Interviewer: The target is a bacterial Pleckstrin homology domain-containing protein from Peptoniphilaceae; the binder is a nanobody.

Target sequence: MDKYIASSIEEICNENKNIMTRFNAKNLFKHNGEFVLSDKYIEFKGYKTIKFDEIEDISLGNDDVVSSVNFATQNRMVFGKSARPIRLLLKNEEIIYFYVNWNILTGLSSNKKIYDILNDHIKN

Starting binder sequence: QVQLVETGGGLVQPGGSLRLSCTASGFRAVIALMTWYRQAPGKQRELVAVIIVANGATNYTDSVRGRFTISRDNTKNMVYLQMNSLKPEDTAVYYCNVNGLTSWGQGTQVTVSS

Every structure and outcome discussed here is computed, and none has been measured at the bench. Numbering each chain sequentially, the first candidate carries A29T in CDR1 and N99D in CDR3. How does it fare?

Designer: It scores far below the starting design, which stays the incumbent. There, the binder's Ala29 packs on target Glu93 and bonds to it through its backbone, while Asn99 packs on target Ile9. The candidate has no reliable pose, so its new contacts can't be read. One possible reason is that Asp99 puts a charge beside greasy Ile9. The two edits can't be separated.

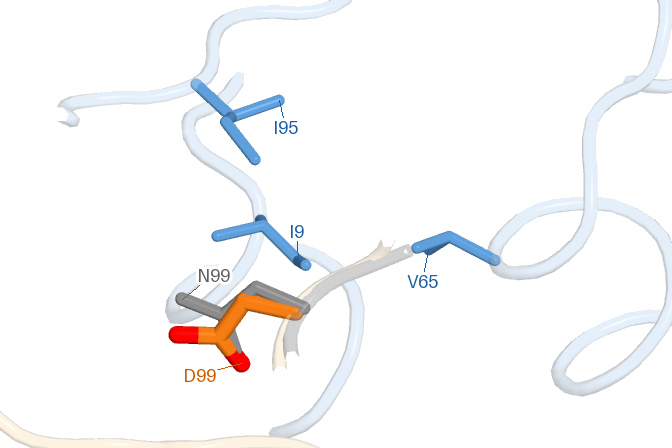
N99D laid onto the starting design's pose, with the old side chain gray, the new one orange, and target residues Ile9, Val65 and Ile95 blue. Each close-up shows one of several predicted models, with close polar atoms joined by dashes; a bond that most other predictions lack is treated as absent in the text.

Interviewer: Next come L33F in CDR1 and G100F in CDR3, two aromatic rings at once. What happens?

Designer: The modelled interface deteriorates badly, and the incumbent stays. In it, the binder's Leu33 packs on target Ser68, and Gly100 makes a backbone hydrogen bond to target Arg87. Neither contact can be traced in the candidate, whose placement is too uncertain. Two bulky rings may simply be too large for the space, though the model doesn't show which one matters.

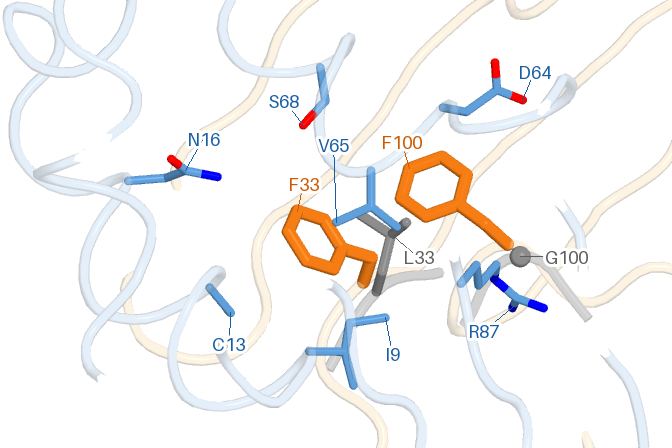
L33F and G100F, drawn with target residues Ile9, Cys13, Asn16, Asp64, Val65, Ser68 and Arg87.

Interviewer: The following candidate pairs R28L with L33W, both in CDR1. Does it hold up?

Designer: No, it is predicted to destabilize the complex strongly, so neither edit is kept. The binder's Arg28 uses its side chain to bond to the backbone of target Lys91, and it also packs on and backbone-bonds to target Glu93. Leucine can't make that side-chain hydrogen bond, which may contribute. Trp33 is also much larger than Leu33, and without a dependable pose the two effects stay tangled.

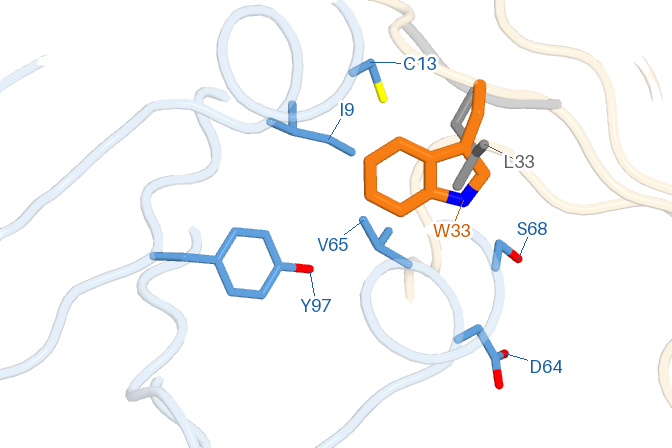
L33W laid onto the starting design's pose, with target residues Ile9, Cys13, Asp64, Val65, Ser68 and Tyr97.

Interviewer: Now three CDR1 edits arrive together: F27N, V30K and A32V. What is the verdict?

Designer: This candidate is superior by the score and becomes the incumbent, with all three edits carried forward. Val30 only packed on target Glu10; Lys30 forms a salt bridge with it. Val32 keeps Ala32's contacts with target Ile9, Glu10 and Cys13, and position 27 barely meets Glu93 either way. The binder's Leu101 also gains packing on Glu93. The new opposite-charge pair is a likely contributor, but the gain belongs to the set.

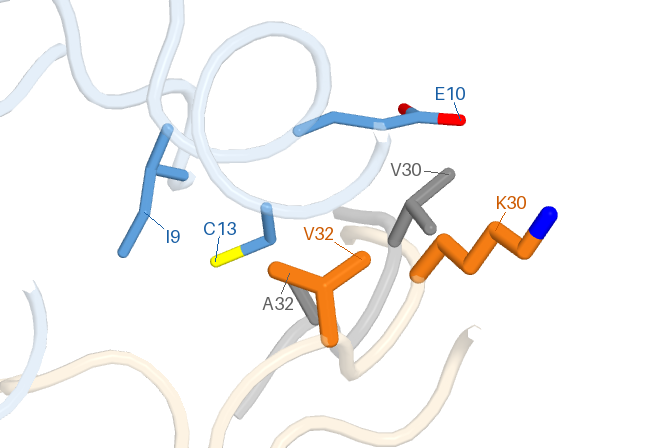
V30K and A32V, drawn with target residues Ile9, Glu10 and Cys13.

Interviewer: From that design, R28S in CDR1 is joined by L101F in CDR3. Better or worse?

Designer: Worse: the candidate is less likely to bind, by the model, and the incumbent stands. Ser28 keeps the backbone bond to target Glu93 and adds a side-chain one, but Arg28's reach to the backbone of target Lys91 is gone. Phe101 packs on target Leu89, Glu93 and Ile95, where Leu101 packed on Glu93 alone. Serine's shorter side chain may explain the loss; the added aromatic packing evidently doesn't make up for it.

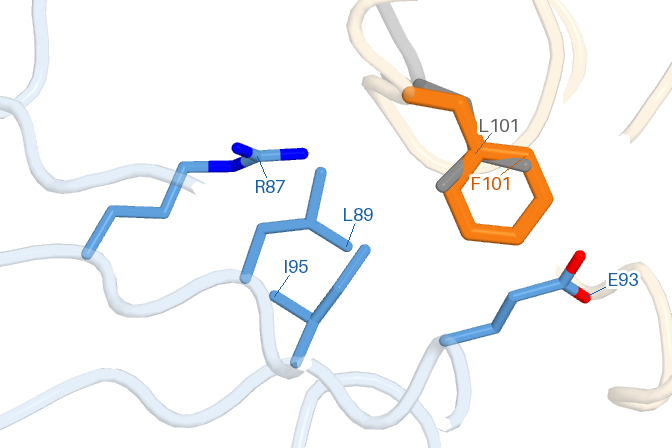
L101F, drawn with target residues Arg87, Leu89, Glu93 and Ile95.

Interviewer: What about G26D with R28Q, again in CDR1?

Designer: The score hardly moves, so the incumbent is retained. Gln28 gives up the bond to the backbone of target Lys91 but keeps the backbone bond to Glu93 and packs on target Asn92 and Glu93. Asp26, like Gly26, barely meets Glu93. Glutamine is still long and polar, which may be why the swap is tolerated.

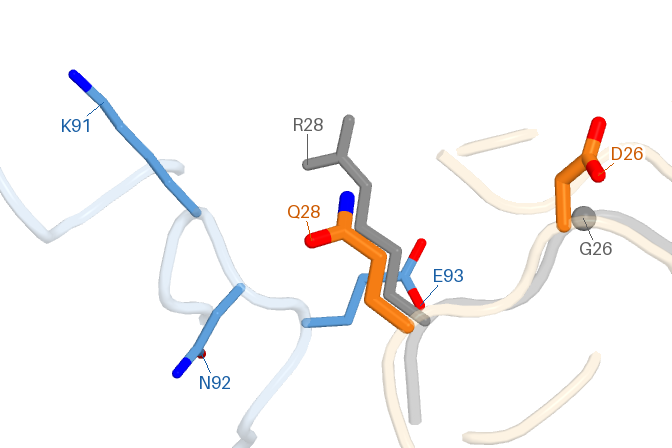
G26D and R28Q, drawn with target residues Lys91, Asn92 and Glu93.

Interviewer: N27R and R28V effectively move the arginine one position along CDR1. Does that work?

Designer: The candidate scores below the incumbent and is dropped. Arg27 does pick up the side-chain bond to the backbone of target Lys91. Val28, however, keeps only the backbone bond to target Glu93, and the binder's Leu101 loses its packing there. Valine is short and nonpolar, so it probably can't replace what Arg28 does beside Glu93.

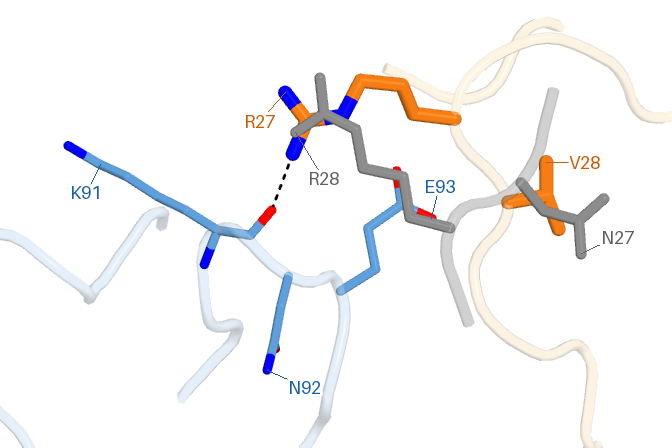
N27R and R28V, drawn with target residues Lys91, Asn92 and Glu93.

Interviewer: Over to CDR3, with G100Q and T102R together. How do they do?

Designer: They are predicted to stabilize the complex, and this candidate becomes the incumbent with both edits. Thr102 barely met target Leu89; Arg102 forms a salt bridge with target Asp57 and a hydrogen bond to Ser59. Its charge also sits near target Arg87, an unfavorable neighbor. Gln100 keeps Gly100's backbone bond to Arg87, and the binder's Leu33 now packs on target Cys13. Arg102's pairing with Asp57 probably helps, though no variant tests it alone.

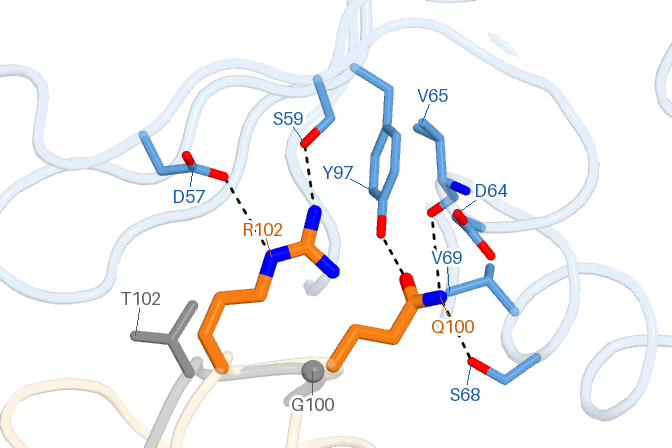
G100Q and T102R, drawn with target residues Asp57, Ser59, Asp64, Val65, Ser68, Val69 and Tyr97.

Interviewer: The next candidate has V32Y in CDR1 and N59S in CDR2. What does the model say?

Designer: That it is inferior by the score, so both edits are left behind. Tyr32 still packs on target Ile9 and Glu10 but loses Cys13. Ser59 trades Asn59's packing on target Phe71 for a hydrogen bond to Asn18 and packing on Met20. Tyrosine may be too bulky to settle where valine did, but several new contacts form elsewhere, and they don't explain the drop.

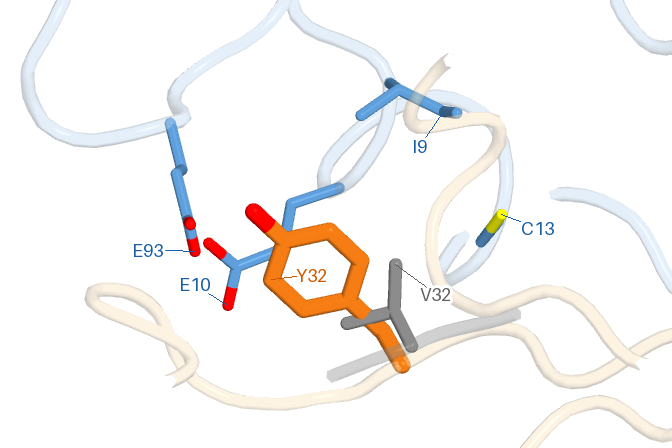
V32Y, drawn with target residues Ile9, Glu10, Cys13 and Glu93.

Interviewer: V32L tries a milder change at that CDR1 position, alongside N55E in CDR2. Any gain?

Designer: None; the modelled interface deteriorates, and the incumbent remains. Leu32 touches the same target residues as Val32: Ile9, Glu10 and Cys13. Asn55 barely met target Lys17, whereas Glu55 packs on it and forms a salt bridge. On paper that looks favorable, so the contacts don't account for the result.

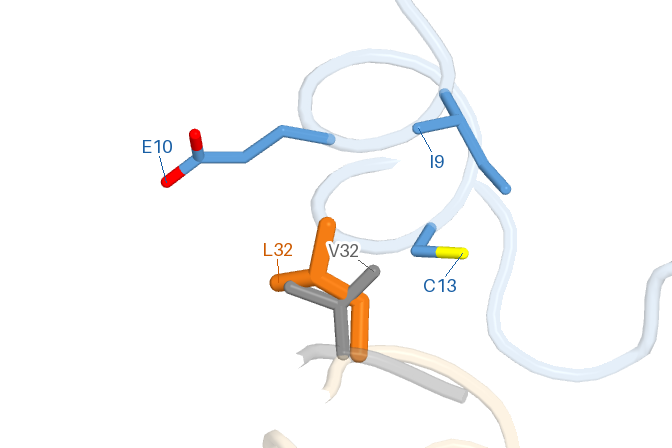
V32L, drawn with target residues Ile9, Glu10 and Cys13.

Interviewer: I52T in CDR2 and L101V in CDR3 both trim a side chain. Is that acceptable?

Designer: Not here: the candidate scores below the incumbent, which is unchanged. Thr52 packs on target Cys13 and Ile19, while Ile52 packed on Cys13 alone. Val101 has no steady contact, whereas Leu101 packed on target Glu93. The shorter valine may fall short of the target, though Thr52's added polarity could matter too.

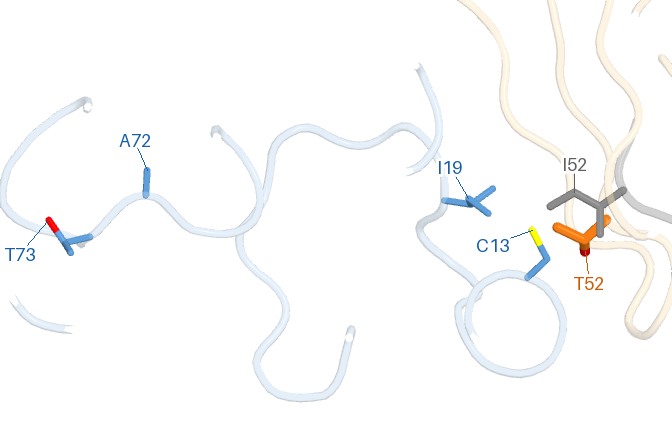
I52T, drawn with target residues Cys13, Ile19, Ala72 and Thr73.

Interviewer: N59R in CDR2 now comes with N99P in CDR3. Where does that land?

Designer: Below the incumbent again, with a predicted loss of stability. Arg59 packs on target Phe71 and Gln74 and bonds to Phe71's backbone; Pro99 packs on target Ile9 and makes a backbone bond to Arg87. But the whole binder shifts, and its Arg28 and Ala29 lose their backbone bonds to target Glu93. Arginine's bulk might drive the shift, but proline could equally be responsible.

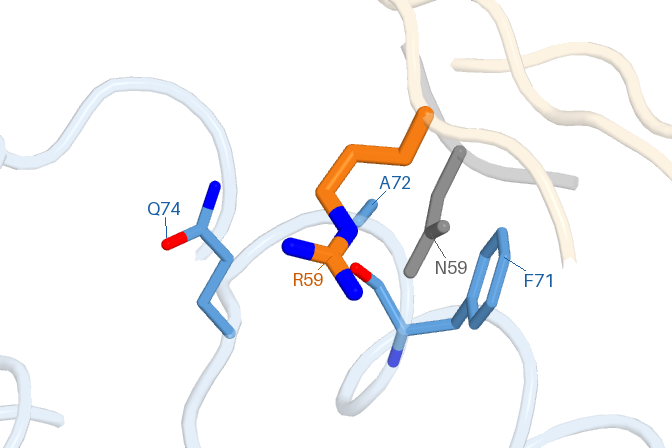
N59R, drawn with target residues Phe71, Ala72 and Gln74.

Interviewer: Three edits follow: L33F in CDR1, I52Q in CDR2 and L101T in CDR3. The outcome?

Designer: The candidate is much less likely to bind, by the model, and nothing is carried forward. In the incumbent, Leu33 and Ile52 pack on target Cys13, and Leu101 packs on target Glu93. The candidate's pose is too unsure to show what replaces them. Putting polar side chains at two greasy positions may hurt, as may the larger ring at 33.

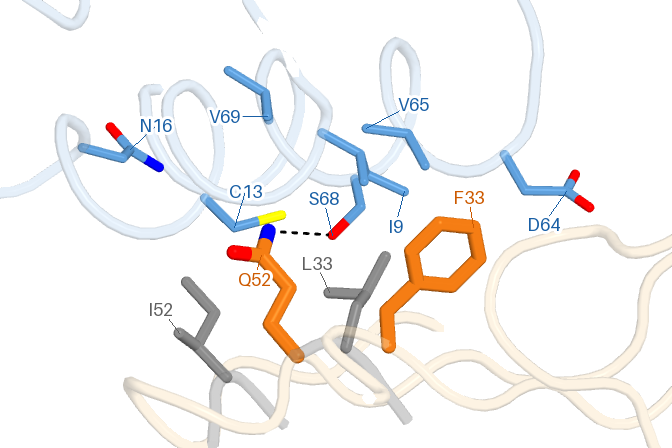
L33F and I52Q, drawn with target residues Ile9, Cys13, Asn16, Asp64, Val65, Ser68 and Val69.

Interviewer: L33I in CDR1 with V50A in CDR2 is gentler. Does it register?

Designer: Barely; it comes out level with the incumbent, which is kept. Ile33 packs on target Cys13 and adds Val65. Position 50 has only marginal contact either way, Val50 with target Ser68 and Ala50 with Met20. Isoleucine matches leucine in size and greasiness, which fits the flat result.

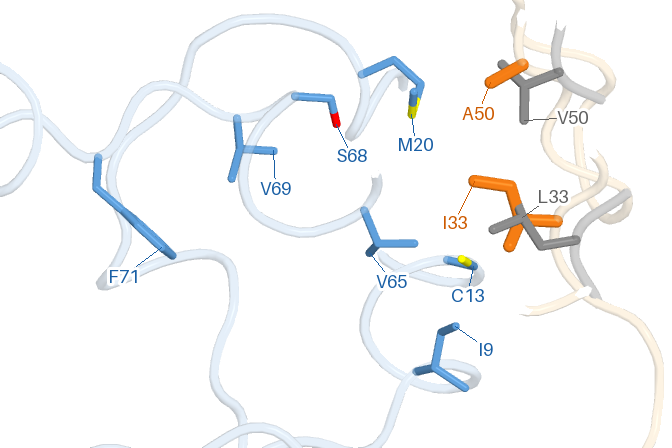
L33I and V50A, drawn with target residues Ile9, Cys13, Met20, Val65, Ser68, Val69 and Phe71.

Interviewer: Staying in CDR2, V50Q and A57S add two polar side chains. What do they bring?

Designer: A better score: both edits carry forward in a new incumbent. Gln50 packs on target Met20, where Val50 barely touched Ser68. Ser57 bonds through its side chain to the backbone of target Lys17, which Ala57 only grazed. The binder's Gln100 also gains a side-chain bond to the backbone of target Asp64. Serine's added polarity offers a plausible reason, but the two edits share the credit.

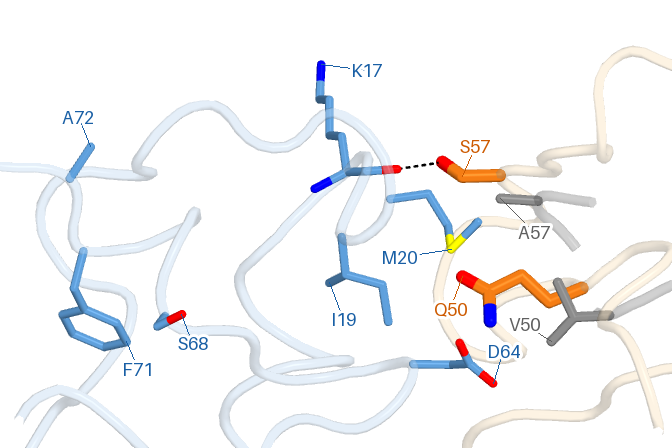
V50Q and A57S, drawn with target residues Lys17, Ile19, Met20, Asp64, Ser68, Phe71 and Ala72.

Interviewer: A29G in CDR1 and N55D in CDR2 are both small changes. Are the effects small too?

Designer: No, the candidate falls far below the incumbent, which stays. Gly29 has a backbone bond to target Glu93 but loses Ala29's packing. Asp55 swaps Asn55's bond to the backbone of target Asn16 for a salt bridge with Lys17, and the binder's Ser57 loses its bond to Lys17's backbone. Those losses may contribute, yet they seem modest for so large a drop.

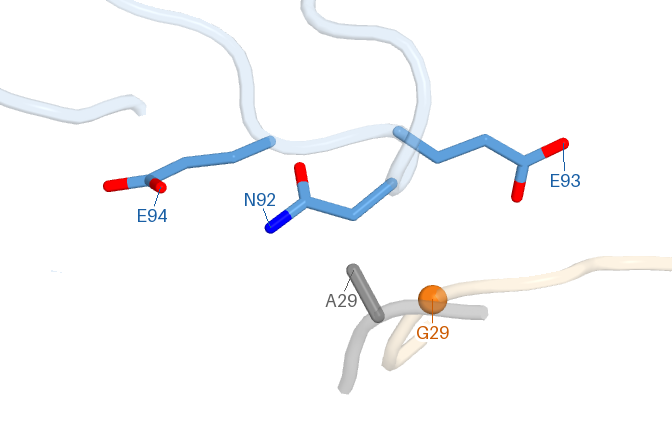
A29G, drawn with target residues Asn92, Glu93 and Glu94.

Interviewer: And L33V in CDR1 with I52A in CDR2?

Designer: The two designs are nearly tied, so the incumbent is not replaced. Val33 packs on target Ile9, Cys13 and Val65, where Leu33 packed on Cys13 and Ile19. Ala52 barely meets Cys13 and Ile19, which Ile52 packed on. Val33's new greasy contacts may offset what the smaller Ala52 gives up.

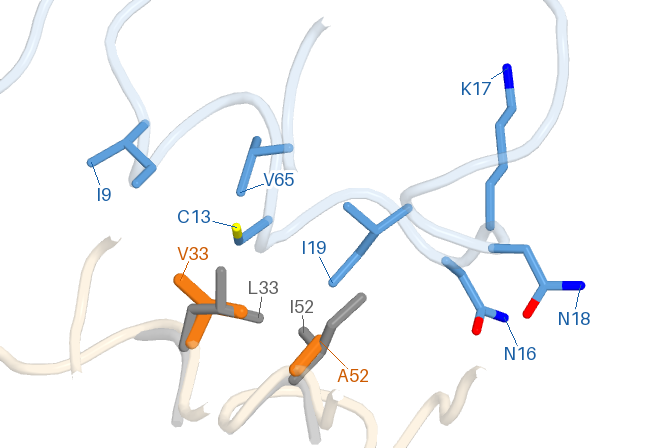
L33V and I52A, drawn with target residues Ile9, Cys13, Asn16, Lys17, Asn18, Ile19 and Val65.

Interviewer: Which design is best overall?

Designer: The one carrying F27N, V30K, A32V, V50Q, A57S, G100Q and T102R. It scores far above the start, with moderate confidence in its modelled interface.

Best design sequence: QVQLVETGGGLVQPGGSLRLSCTASGNRAKIVLMTWYRQAPGKQRELVAQIIVANGSTNYTDSVRGRFTISRDNTKNMVYLQMNSLKPEDTAVYYCNVNQLRSWGQGTQVTVSS

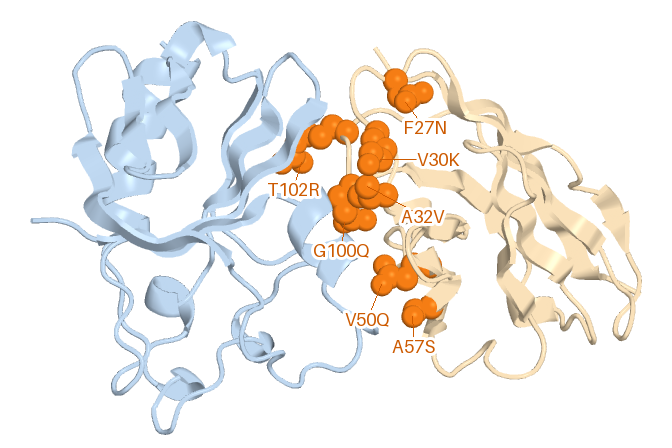
The whole final complex, with the target pale blue, the binder pale orange, and side chains that differ from the start shown as orange spheres.

Interviewer: So what does this target want from a binder?

Designer: The predictions favor charges matched to the target's acids: Lys30 facing Glu10 and Arg102 facing Asp57. At position 28, keep arginine; glutamine is tolerated, while leucine, serine and valine all appear in losing candidates. Near target Cys13, position 33 accepts leucine, isoleucine or valine, but every candidate with an aromatic there fails badly. Valine is the best choice tried at 32, and leucine at 101. Position 52 suits isoleucine and tolerates alanine beside Val33; threonine and glutamine lose in company.

Polar side chains serve at 50, 57 and 100, as glutamine, serine and glutamine. Keep Ala29, Asn55, Asn59 and Asn99, since each replacement tried sits in a losing candidate. An extra salt bridge is no guarantee: acids at 55 reach target Lys17, yet both candidates lose. Every candidate combines edits, so these are leanings for single positions, not proofs.